# Fitting a nanobody to a minor capsid protein

How do you hold on to a protein surface where greasy side chains, charges and exposed backbone lie side by side? Covering the greasy parts pays, but each polar group you bury loses its water and needs another partner. That is our problem on the strands and loops of a minor capsid protein from Eubacteriales.

Here is the target: MSILQALQDFLEGYEGMELRPLGEILTDLTRAAPPSYSLAPAGGGTATQDVVGNRYYPSRYHFFALECAGDEADRAENYDFLESLASWLEDQEDQGNYPELPGRYSVEGIAVQYATLYDISQNGAGLYQVQIELTIKKEVVPNG

And here is our starting nanobody: EVQLVESGGGLVQAGGSLRLSCVASGITIESRLMAWYRQPPGNERDWVATILYDMKIYADSVKGRFTVSRDNAKNTLYLQMNSLEPEDTATYYCWDQASEIWGQGTLVTVSS

Predicted starting complex, target first:
């Protein structure tokens, strides 16, 4: 199971969203129509290490929202939806609720950048992006 | 089998321009979410630009200088890179979301 798949499963489990449930996140947006949601990798960063040797890796992802965005009412609703998603992710961080990873890996943090409308198509669809950063811990190999 | 093959990399002076190509086979790139990433020497792979239909989004560090596009007839994704800076030195990769396939990369070196 990849980290991307674990994050997707985590987001699909969200039940408290008022505007638009995230019960179905697509593996990809090929020929998708609004509304559609998906994840893509956004990059990593330099690992850090604690005093006992555990390593902590940043791993960043983009949550994409393909929405109707042709008029201002749609865009306002889309912004409210994506802000609600960001707030839910912050609540998960505050509660210590994280995606589950196998083996010596675990998620220890979630950080989120609030959404921005990035582009609108000729047909009035809008592509929005929320960046999600996971802090991935790799536990040190035990002695013996 | 899906394959993505990048080309167009090379050595260029700061302020110069390059256009990278990513030729796809085994898929039709039309209406797919595709992206460019780059890996600077000794660093992790970072996102550069994404395209879905006619919608395009860019990392802040390249916005206004880089343009992603595609030619559906040639099944090719492009990255036009203008006003290149030494910090743009990296191996550039194209990526297809649906297949999760990466290309093998093309090296861009920007010298002062």
């Amino acid at each position: 199971m990849s980290i991307l798949q674990a994050l997707q499963d985590f987001l699909e489990g969200y039940e408290g969203m008022e505007l638009r449930p995230l019960g179905e996140i697509l593996t990809d947006l090929t020929r998708a129509a609004p509304p559609s949601y998906s994840l893509a990798p956004a990059g990593g960063g330099t690992a850090t290490q604690d005093v006992v040797g555990n390593r902590y890796y940043p791993s960043r992802y983009h949550f994409f929202a393909l929405e109707c965005a042709g008029d201002e009412a749609d865009r306002a609703e889309n912004y409210d939806f994506l802000e609600s998603l960001a707030s839910w992710l912050e609540d998960q961080e505050d509660q210590g609720n994280y995606p589950e990873l196998p083996g010596r890996y675990s998620v220890e943090g979630i950080a989120v950048q609030y959404a921005t409308l990035y582009d609108i198509s000729q047909n009035g669809a809008g592509l929005y992006q929320v960046q999600i950063e996971l802090t991935i811990k790799k536990e040190v190999v035990p002695n013996g | 089998e899906v394959q993505l093959v990048e080309s167009g990399g090379g050595l260029v002076q700061a302020g110069g321009s390059l256009r990278l190509s990513c030729v796809a086979s085994g898929i039709t790139i039309e209406s797919r979410l595709m992206a460019w990433y780059r890996q600077p020497p000794g660093n992790e792979r970072d996102w550069v630009a994404t395209i879905l239909y006619d919608m395009k989004i860019y990392a802040d560090s390249v916005k206004g200088r880089f343009t992603v596009s595609r030619d559906n007839a040639k099944n090719t994704l492009y990255l036009q890179m203008n006003s290149l800076e030494p910090e743009d030195t990296a191996t550039y990769y194209c990526w297809d979301q649906a297949s999760e396939i990466w290309g093998q990369g093309t090296l861009v070196t920007v010298s002062s």

Numbering runs sequentially along each chain, not by an antibody scheme, and every swap is on the binder. None of these binders has been made or tested; structures and binding effects alike are predictions.

## Leu52Ser + Tyr53Thr

We begin in CDR2. Leu52 lies against the target's Leu29, Leu66 and Leu127, while Tyr53 rests on its Arg31 and hydrogen-bonds to the backbone there and at Ala32.

The variant's predicted affinity falls far below the start. No reliable pose emerges, perhaps because two small polar residues leave greasy surface uncovered. The start remains the running best.

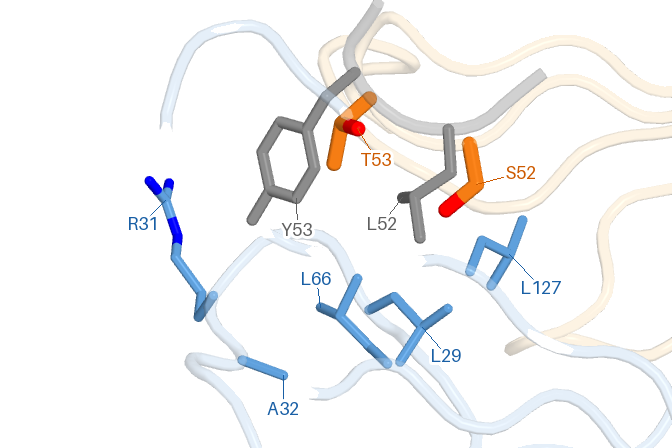
Tyr53Thr + Leu52Ser near target Leu29, Arg31, Leu66 and Leu127, with old side chains gray, new ones orange and target residues blue. Only one of the repeated predictions is pictured each time, with dashes for its possible hydrogen bonds; the description keeps to bonds found in a majority of the models.

## Leu33Phe + Gln97Thr + Ala98Tyr

Leu33 touches the target's Phe64. Gln97 and Ala98 both meet its Asp28, and Gln97 hydrogen-bonds to its Ser38 and the backbone of Leu29 and Leu39.

With these swaps, the complex is predicted to form less readily, and its geometry is uncertain. Threonine may be too short for glutamine's bonds, though either new ring could also be responsible.

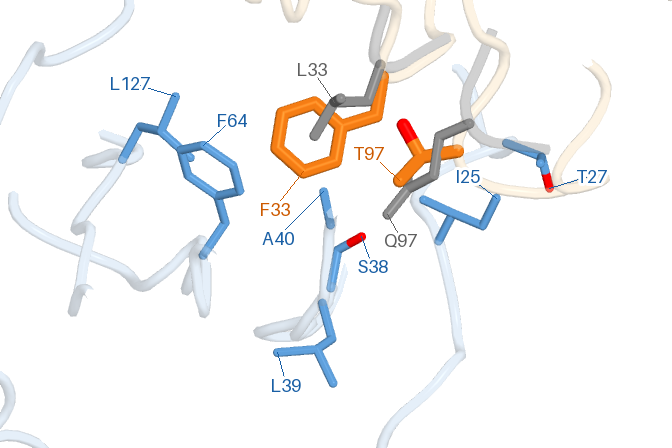
Gln97Thr + Leu33Phe near target Ser38, Leu39 and Phe64.

## Asp54Met + Trp95Ile

Asp54 sits against the target's Ser121 and bonds to the backbone of its Gln122. Trp95 covers the target's Ala40 and Pro41.

Modelled binding is much weaker, with no dependable placement. Losing both a polar partner and a broad ring could explain that.

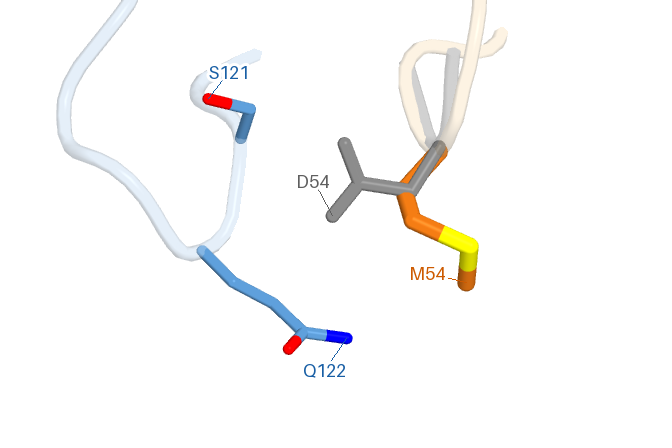
Asp54Met, laid onto the earlier pose, beside target Ser121 and Gln122.

## Tyr53Gly + Asp54Arg

These neighbours hydrogen-bond to separate target loops, Tyr53 at Arg31 and Ala32, and Asp54 at Gln122.

When we introduce the pair, predicted binding is greatly weakened. There is no trustworthy pose to inspect, but removing a ring and reversing a charge plausibly disturbs both attachments.

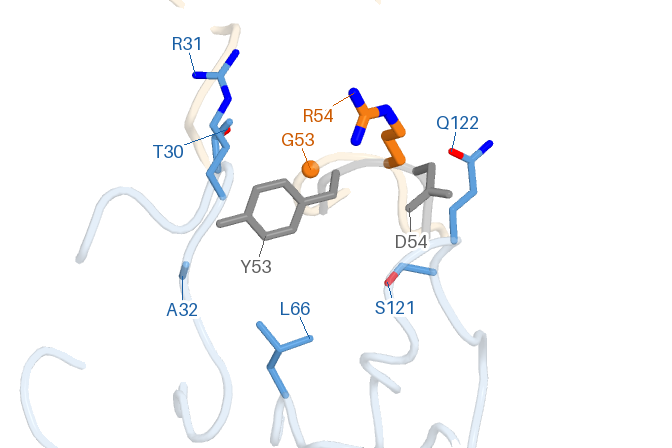
Asp54Arg + Tyr53Gly near target Arg31, Ala32, Ser121 and Gln122.

## Leu52Thr + Met55Pro

Leu52 occupies the target's leucine patch, and Met55 reaches across its Leu66, Asp119, Ile120, Ser121, Gly126 and Leu127.

Here computed binding is far down against the running best, and the pose is unresolved. Threonine brings a hydroxyl to a greasy spot and proline constrains the loop; either might be costly.

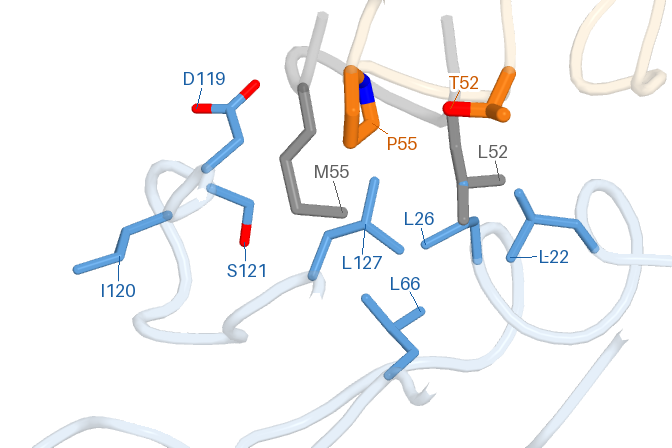
Met55Pro + Leu52Thr near target Leu66, Asp119, Ser121 and Leu127.

## Ser31Leu + Asp54Val

The binder's Ser31 touches the target's Arg31, backbone bonding to backbone. Asp54 again offers its contacts with target Ser121 and Gln122.

If you make both hydrophobic, predicted binding goes down. With no firm pose, we can only suspect that these polar surroundings suit the originals better.

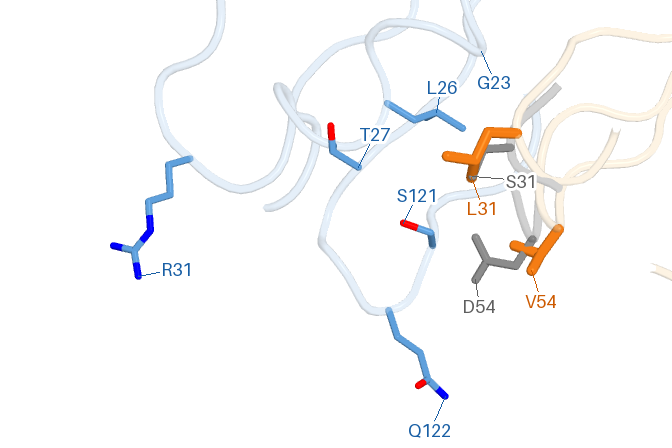
Ser31Leu + Asp54Val near target Arg31, Ser121 and Gln122.

## Ser31Tyr + Ala98Leu

Now we enlarge two small residues, Ser31 beside the target's Arg31 and Ala98 beside its Asp28.

This variant roughly matches the running best in predicted affinity. Tyr31 finds the target's Thr27, while Leu98 finds no lasting partner. Leu52 loses target Leu29, and Tyr53 loses its backbone bonds. The contacts don't explain why those losses cost so little. We keep the start.

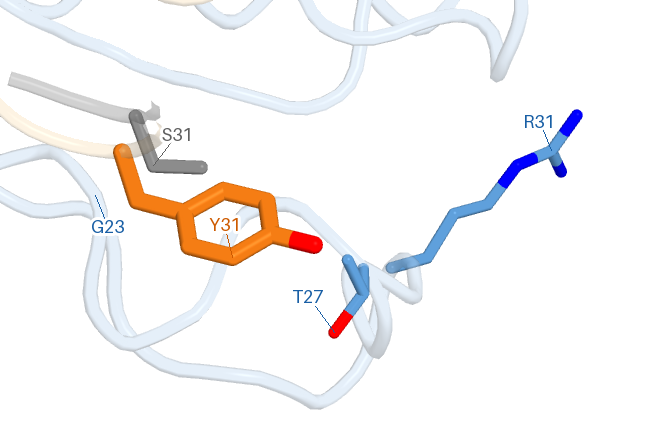
Ser31Tyr near target Gly23, Thr27 and Arg31.

## Arg32Asn + Leu52Tyr

Arg32 leans on the target's Thr30, and Leu52 on the target's three leucines.

The altered binder is expected to form its complex far less readily, and it has no convincing pose. Tyrosine may be too bulky for the patch, although the shorter residue at 32 could contribute.

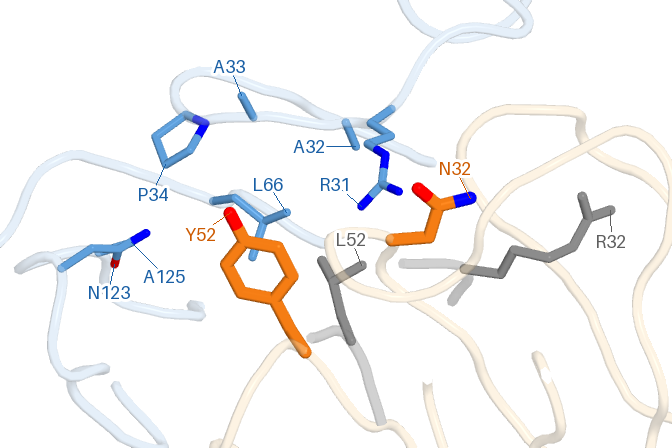
Leu52Tyr + Arg32Asn near target Arg31, Ala32 and Leu66.

## Arg32Lys + Asp54Leu

We keep the charge at Arg32, next to target Thr30, and remove it at Asp54, next to target Ser121 and Gln122.

Binding afterwards is predicted to be weaker, with the placement in doubt. Leucine approximates aspartate's shape but cannot hydrogen-bond through its side chain, which may matter.

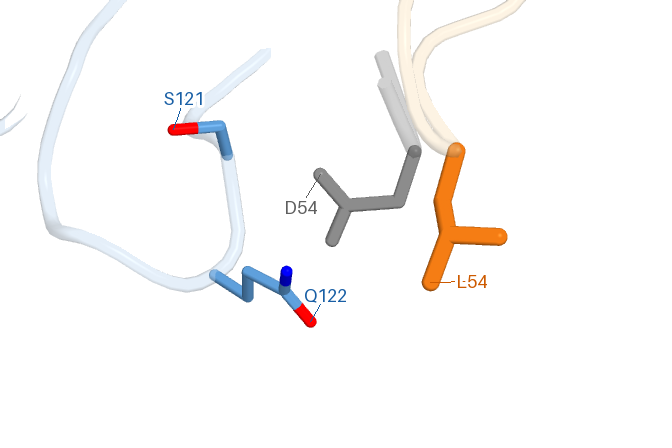
Asp54Leu beside target Ser121 and Gln122.

## Ile57Phe + Gln97Lys

Ile57 nestles against the target's Phe64 and Tyr118. Gln97 bonds to its Ser38 and nearby backbone.

Put these into the running best and modelled binding is severely weakened, leaving no credible pose. Lysine cannot both donate and accept hydrogen bonds as an amide does, and phenylalanine may crowd the target's rings.

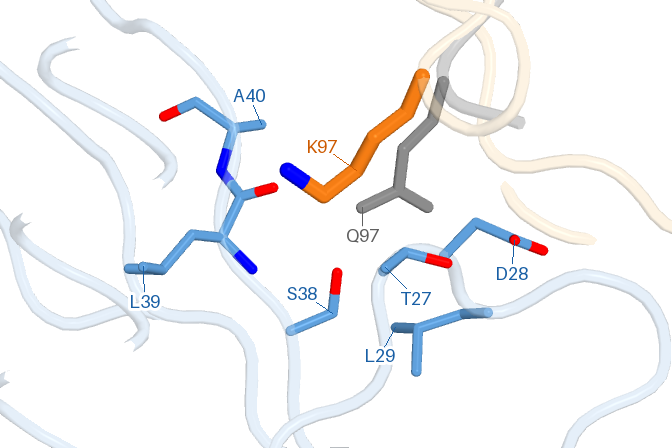
Gln97Lys, laid onto the earlier pose, near target Asp28, Leu29, Ser38 and Leu39.

## Thr50Ile + Asp54Gly

Thr50 only grazes the target's Phe64, while Asp54 holds its Ser121 and Gln122.

Predicted binding is down against the running best. Ile50 does settle onto Phe64, but Gly54 keeps no steady contact and the binder shifts. Tyr53 and Ala98 pick up target Leu26 and Pro21, respectively; Leu52 loses target Leu29 and Leu127, and Tyr53 its bond to target Arg31. The losses apparently outweigh the gains.

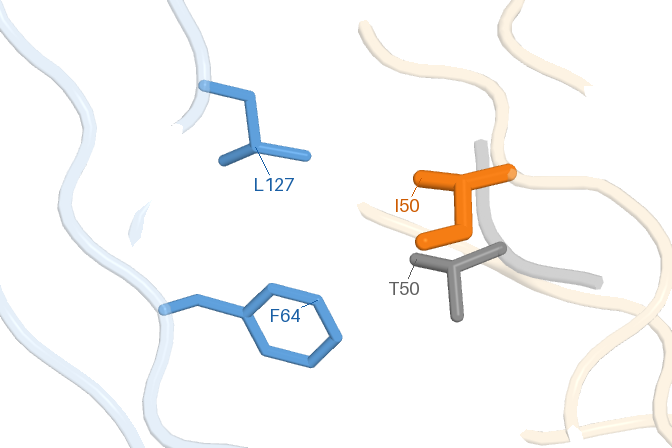
Thr50Ile near target Phe64 and Leu127.

## Asp54Glu + Ile57Phe

We lengthen Asp54, by the target's Ser121 and Gln122, and enlarge Ile57, by its Phe64 and Tyr118.

If you do this, expected binding goes down sharply and no clear pose remains. Both swaps have disappointing precedents at their positions, so we cannot tell whether extra reach at 54 or extra bulk at 57 matters more. The start still stands.

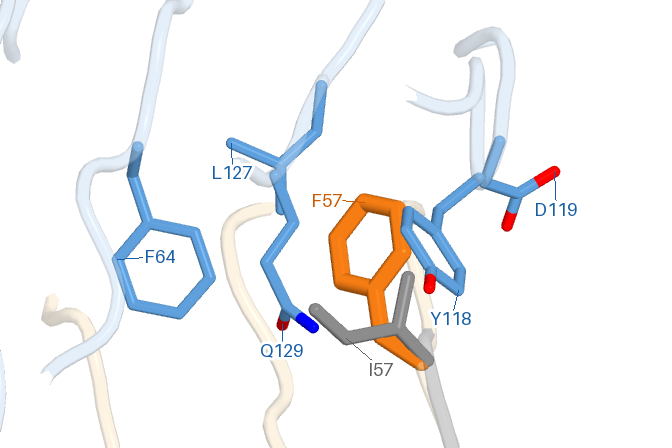
Ile57Phe, laid onto the earlier pose, near target Phe64, Tyr118 and Leu127.

## Met55His + Lys56His

Met55 spans the target's Leu66 and the strands around its Asp119 and Leu127. Lys56 bonds through its backbone to that Asp119.

The variant has increased predicted affinity and becomes the running best. His55 lies against target Asp119, Ser121 and Leu127, while His56 merely brushes Asp119.

The binder also moves. Leu52 trades target Leu29 for Leu22, Tyr53 trades its backbone bonds for contact with target Leu26, and Gln97 bonds to Leu22's backbone. A polar ring may suit this half-greasy, half-polar spot, but we cannot separate the two histidines from each other or from the shift.

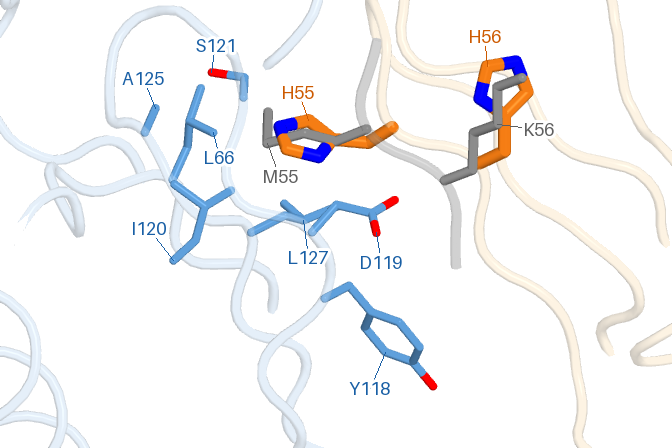
Met55His + Lys56His near target Tyr118, Asp119, Ser121 and Leu127.

## Ser31Asn + Glu100Arg

In this pose, Ser31 just skims the target's Gly23, and Glu100 its Leu4.

With both swaps, the complex is predicted to form more readily, so we carry them forward. Asn31 still only skims Gly23. Arg100, however, lies along Leu4 and hydrogen-bonds to the target's Gln5 and Gln8. A long chain tipped with donors suits that helix and is the likelier contributor, though it is never tried alone.

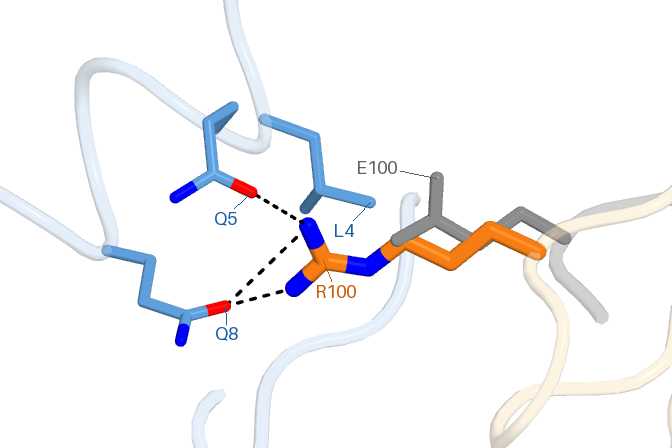
Glu100Arg beside target Leu4, Gln5 and Gln8.

## Leu52Val + Ile57Pro + Ala98Gly

Leu52 now touches the target's Leu22 and Leu127, Ile57 its Phe64 and Tyr118, and Ala98 its Pro21.

Modelled binding is stronger, and this is our new running best. Val52 keeps both leucines, Pro57 meets target Tyr118 and Leu127, and Gly98 lightly touches target Pro21 and Glu24. Elsewhere, Arg32 gains a salt bridge to that Glu24, and Leu33 pairs its backbone with that of target Leu22. Trimming the three side chains may let CDR1 settle closer.

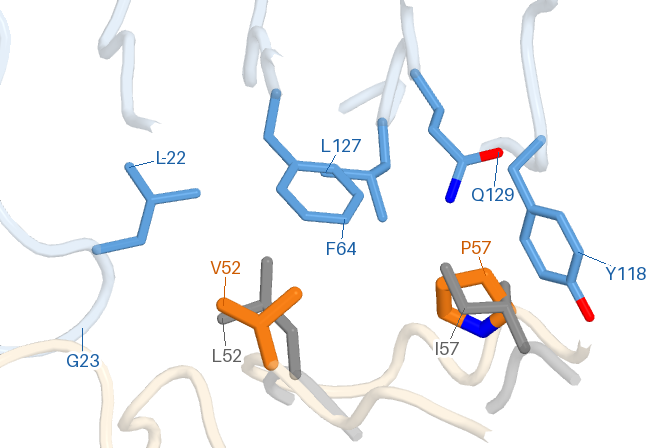
Ile57Pro + Leu52Val near target Leu22, Phe64, Tyr118 and Leu127.

## Val52Ser + Tyr53His + Gly98Ala

Val52 contacts the target's Leu22 and Leu127, Tyr53 covers its Gly23 and Leu66, and Gly98 sits loosely by its Pro21 and Glu24.

Once these enter the running best, predicted binding is greatly weakened and the pose becomes uncertain. A polar residue at 52 again accompanies a loss, which suggests the leucines want a hydrophobic partner, though the other swaps may share the cost. We keep none of them.

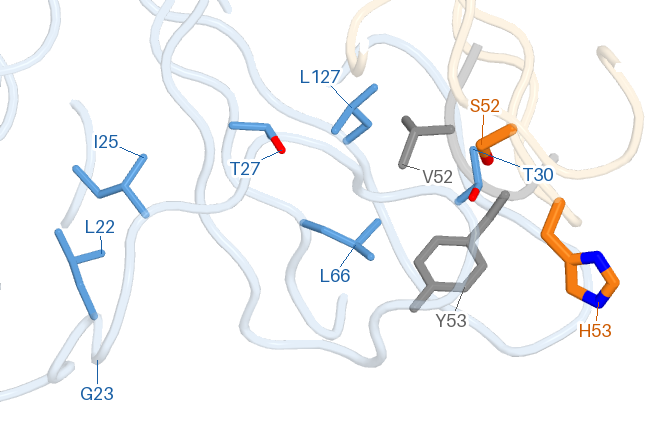
Tyr53His + Val52Ser near target Leu22, Gly23, Leu66 and Leu127.

## Tyr53Phe + His55Met + Tyr58Trp

Tyr53 rests on the target's Gly23 and Leu66. His55 touches its Leu66, Ser121 and Leu127 and now hydrogen-bonds to its Asp119. Tyr58 hardly reaches the target's Tyr118.

Computed binding is far down against the running best. Phe53 spreads over target Ile25, Thr27, Leu66 and Ser121, Met55 makes contacts but no bond to Asp119, and Trp58 remains peripheral. Both Leu33 and Val52 lose their hold on target Leu22, and Gln97 touches target Ser38 without its hydrogen bond. Added greasy contact seems a poor trade for those interactions, and we set this variant aside.

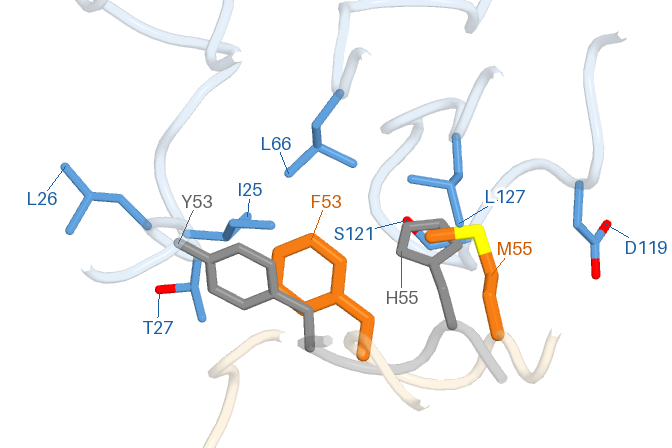
His55Met + Tyr53Phe near target Ile25, Thr27, Leu66, Asp119 and Ser121.

## What this target wants

The best design carries Ser31Asn + Leu52Val + Met55His + Lys56His + Ile57Pro + Ala98Gly + Glu100Arg. It is predicted to bind far better than the start, with a confidently modelled interface.

Its sequence is: EVQLVESGGGLVQAGGSLRLSCVASGITIENRLMAWYRQPPGNERDWVATIVYDHHPYADSVKGRFTVSRDNAKNTLYLQMNSLEPEDTATYYCWDQGSRIWGQGTLVTVSS

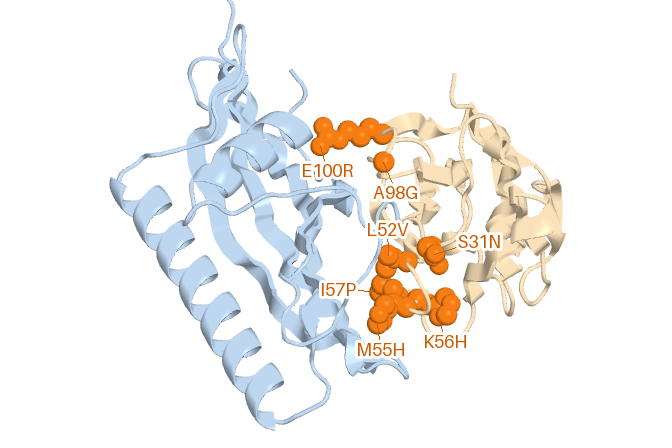
The final complex, with the target pale blue, the binder pale orange and side chains that differ from the start as orange spheres.

The predictions favor a compact hydrophobic residue at binder position 52, against the target's Leu22 and Leu127, with tyrosine at 53 and aspartate at 54. They favor histidines at 55 and 56, the first bonding to target Asp119, and proline at 57 against target Tyr118.

Around that centre, they favor Arg32 pairing with target Glu24, Leu33 on target Leu22 and Phe64, and Trp95 over target Ala40 and Pro41. Gln97 supplies an amide for target Ser38 and nearby backbone, position 98 is best left small, and Arg100 reaches the target's helix. The framework's Tyr37, Asp46 and Trp47 hold target Pro41, Arg60 and Ala42, respectively, but are never varied.

The predictions disfavor polar or aromatic residues at 52, phenylalanine at 57, and the replacements tried for Tyr53, Asp54 and Gln97. Because every swap comes with others, treat these preferences as inferences from combinations.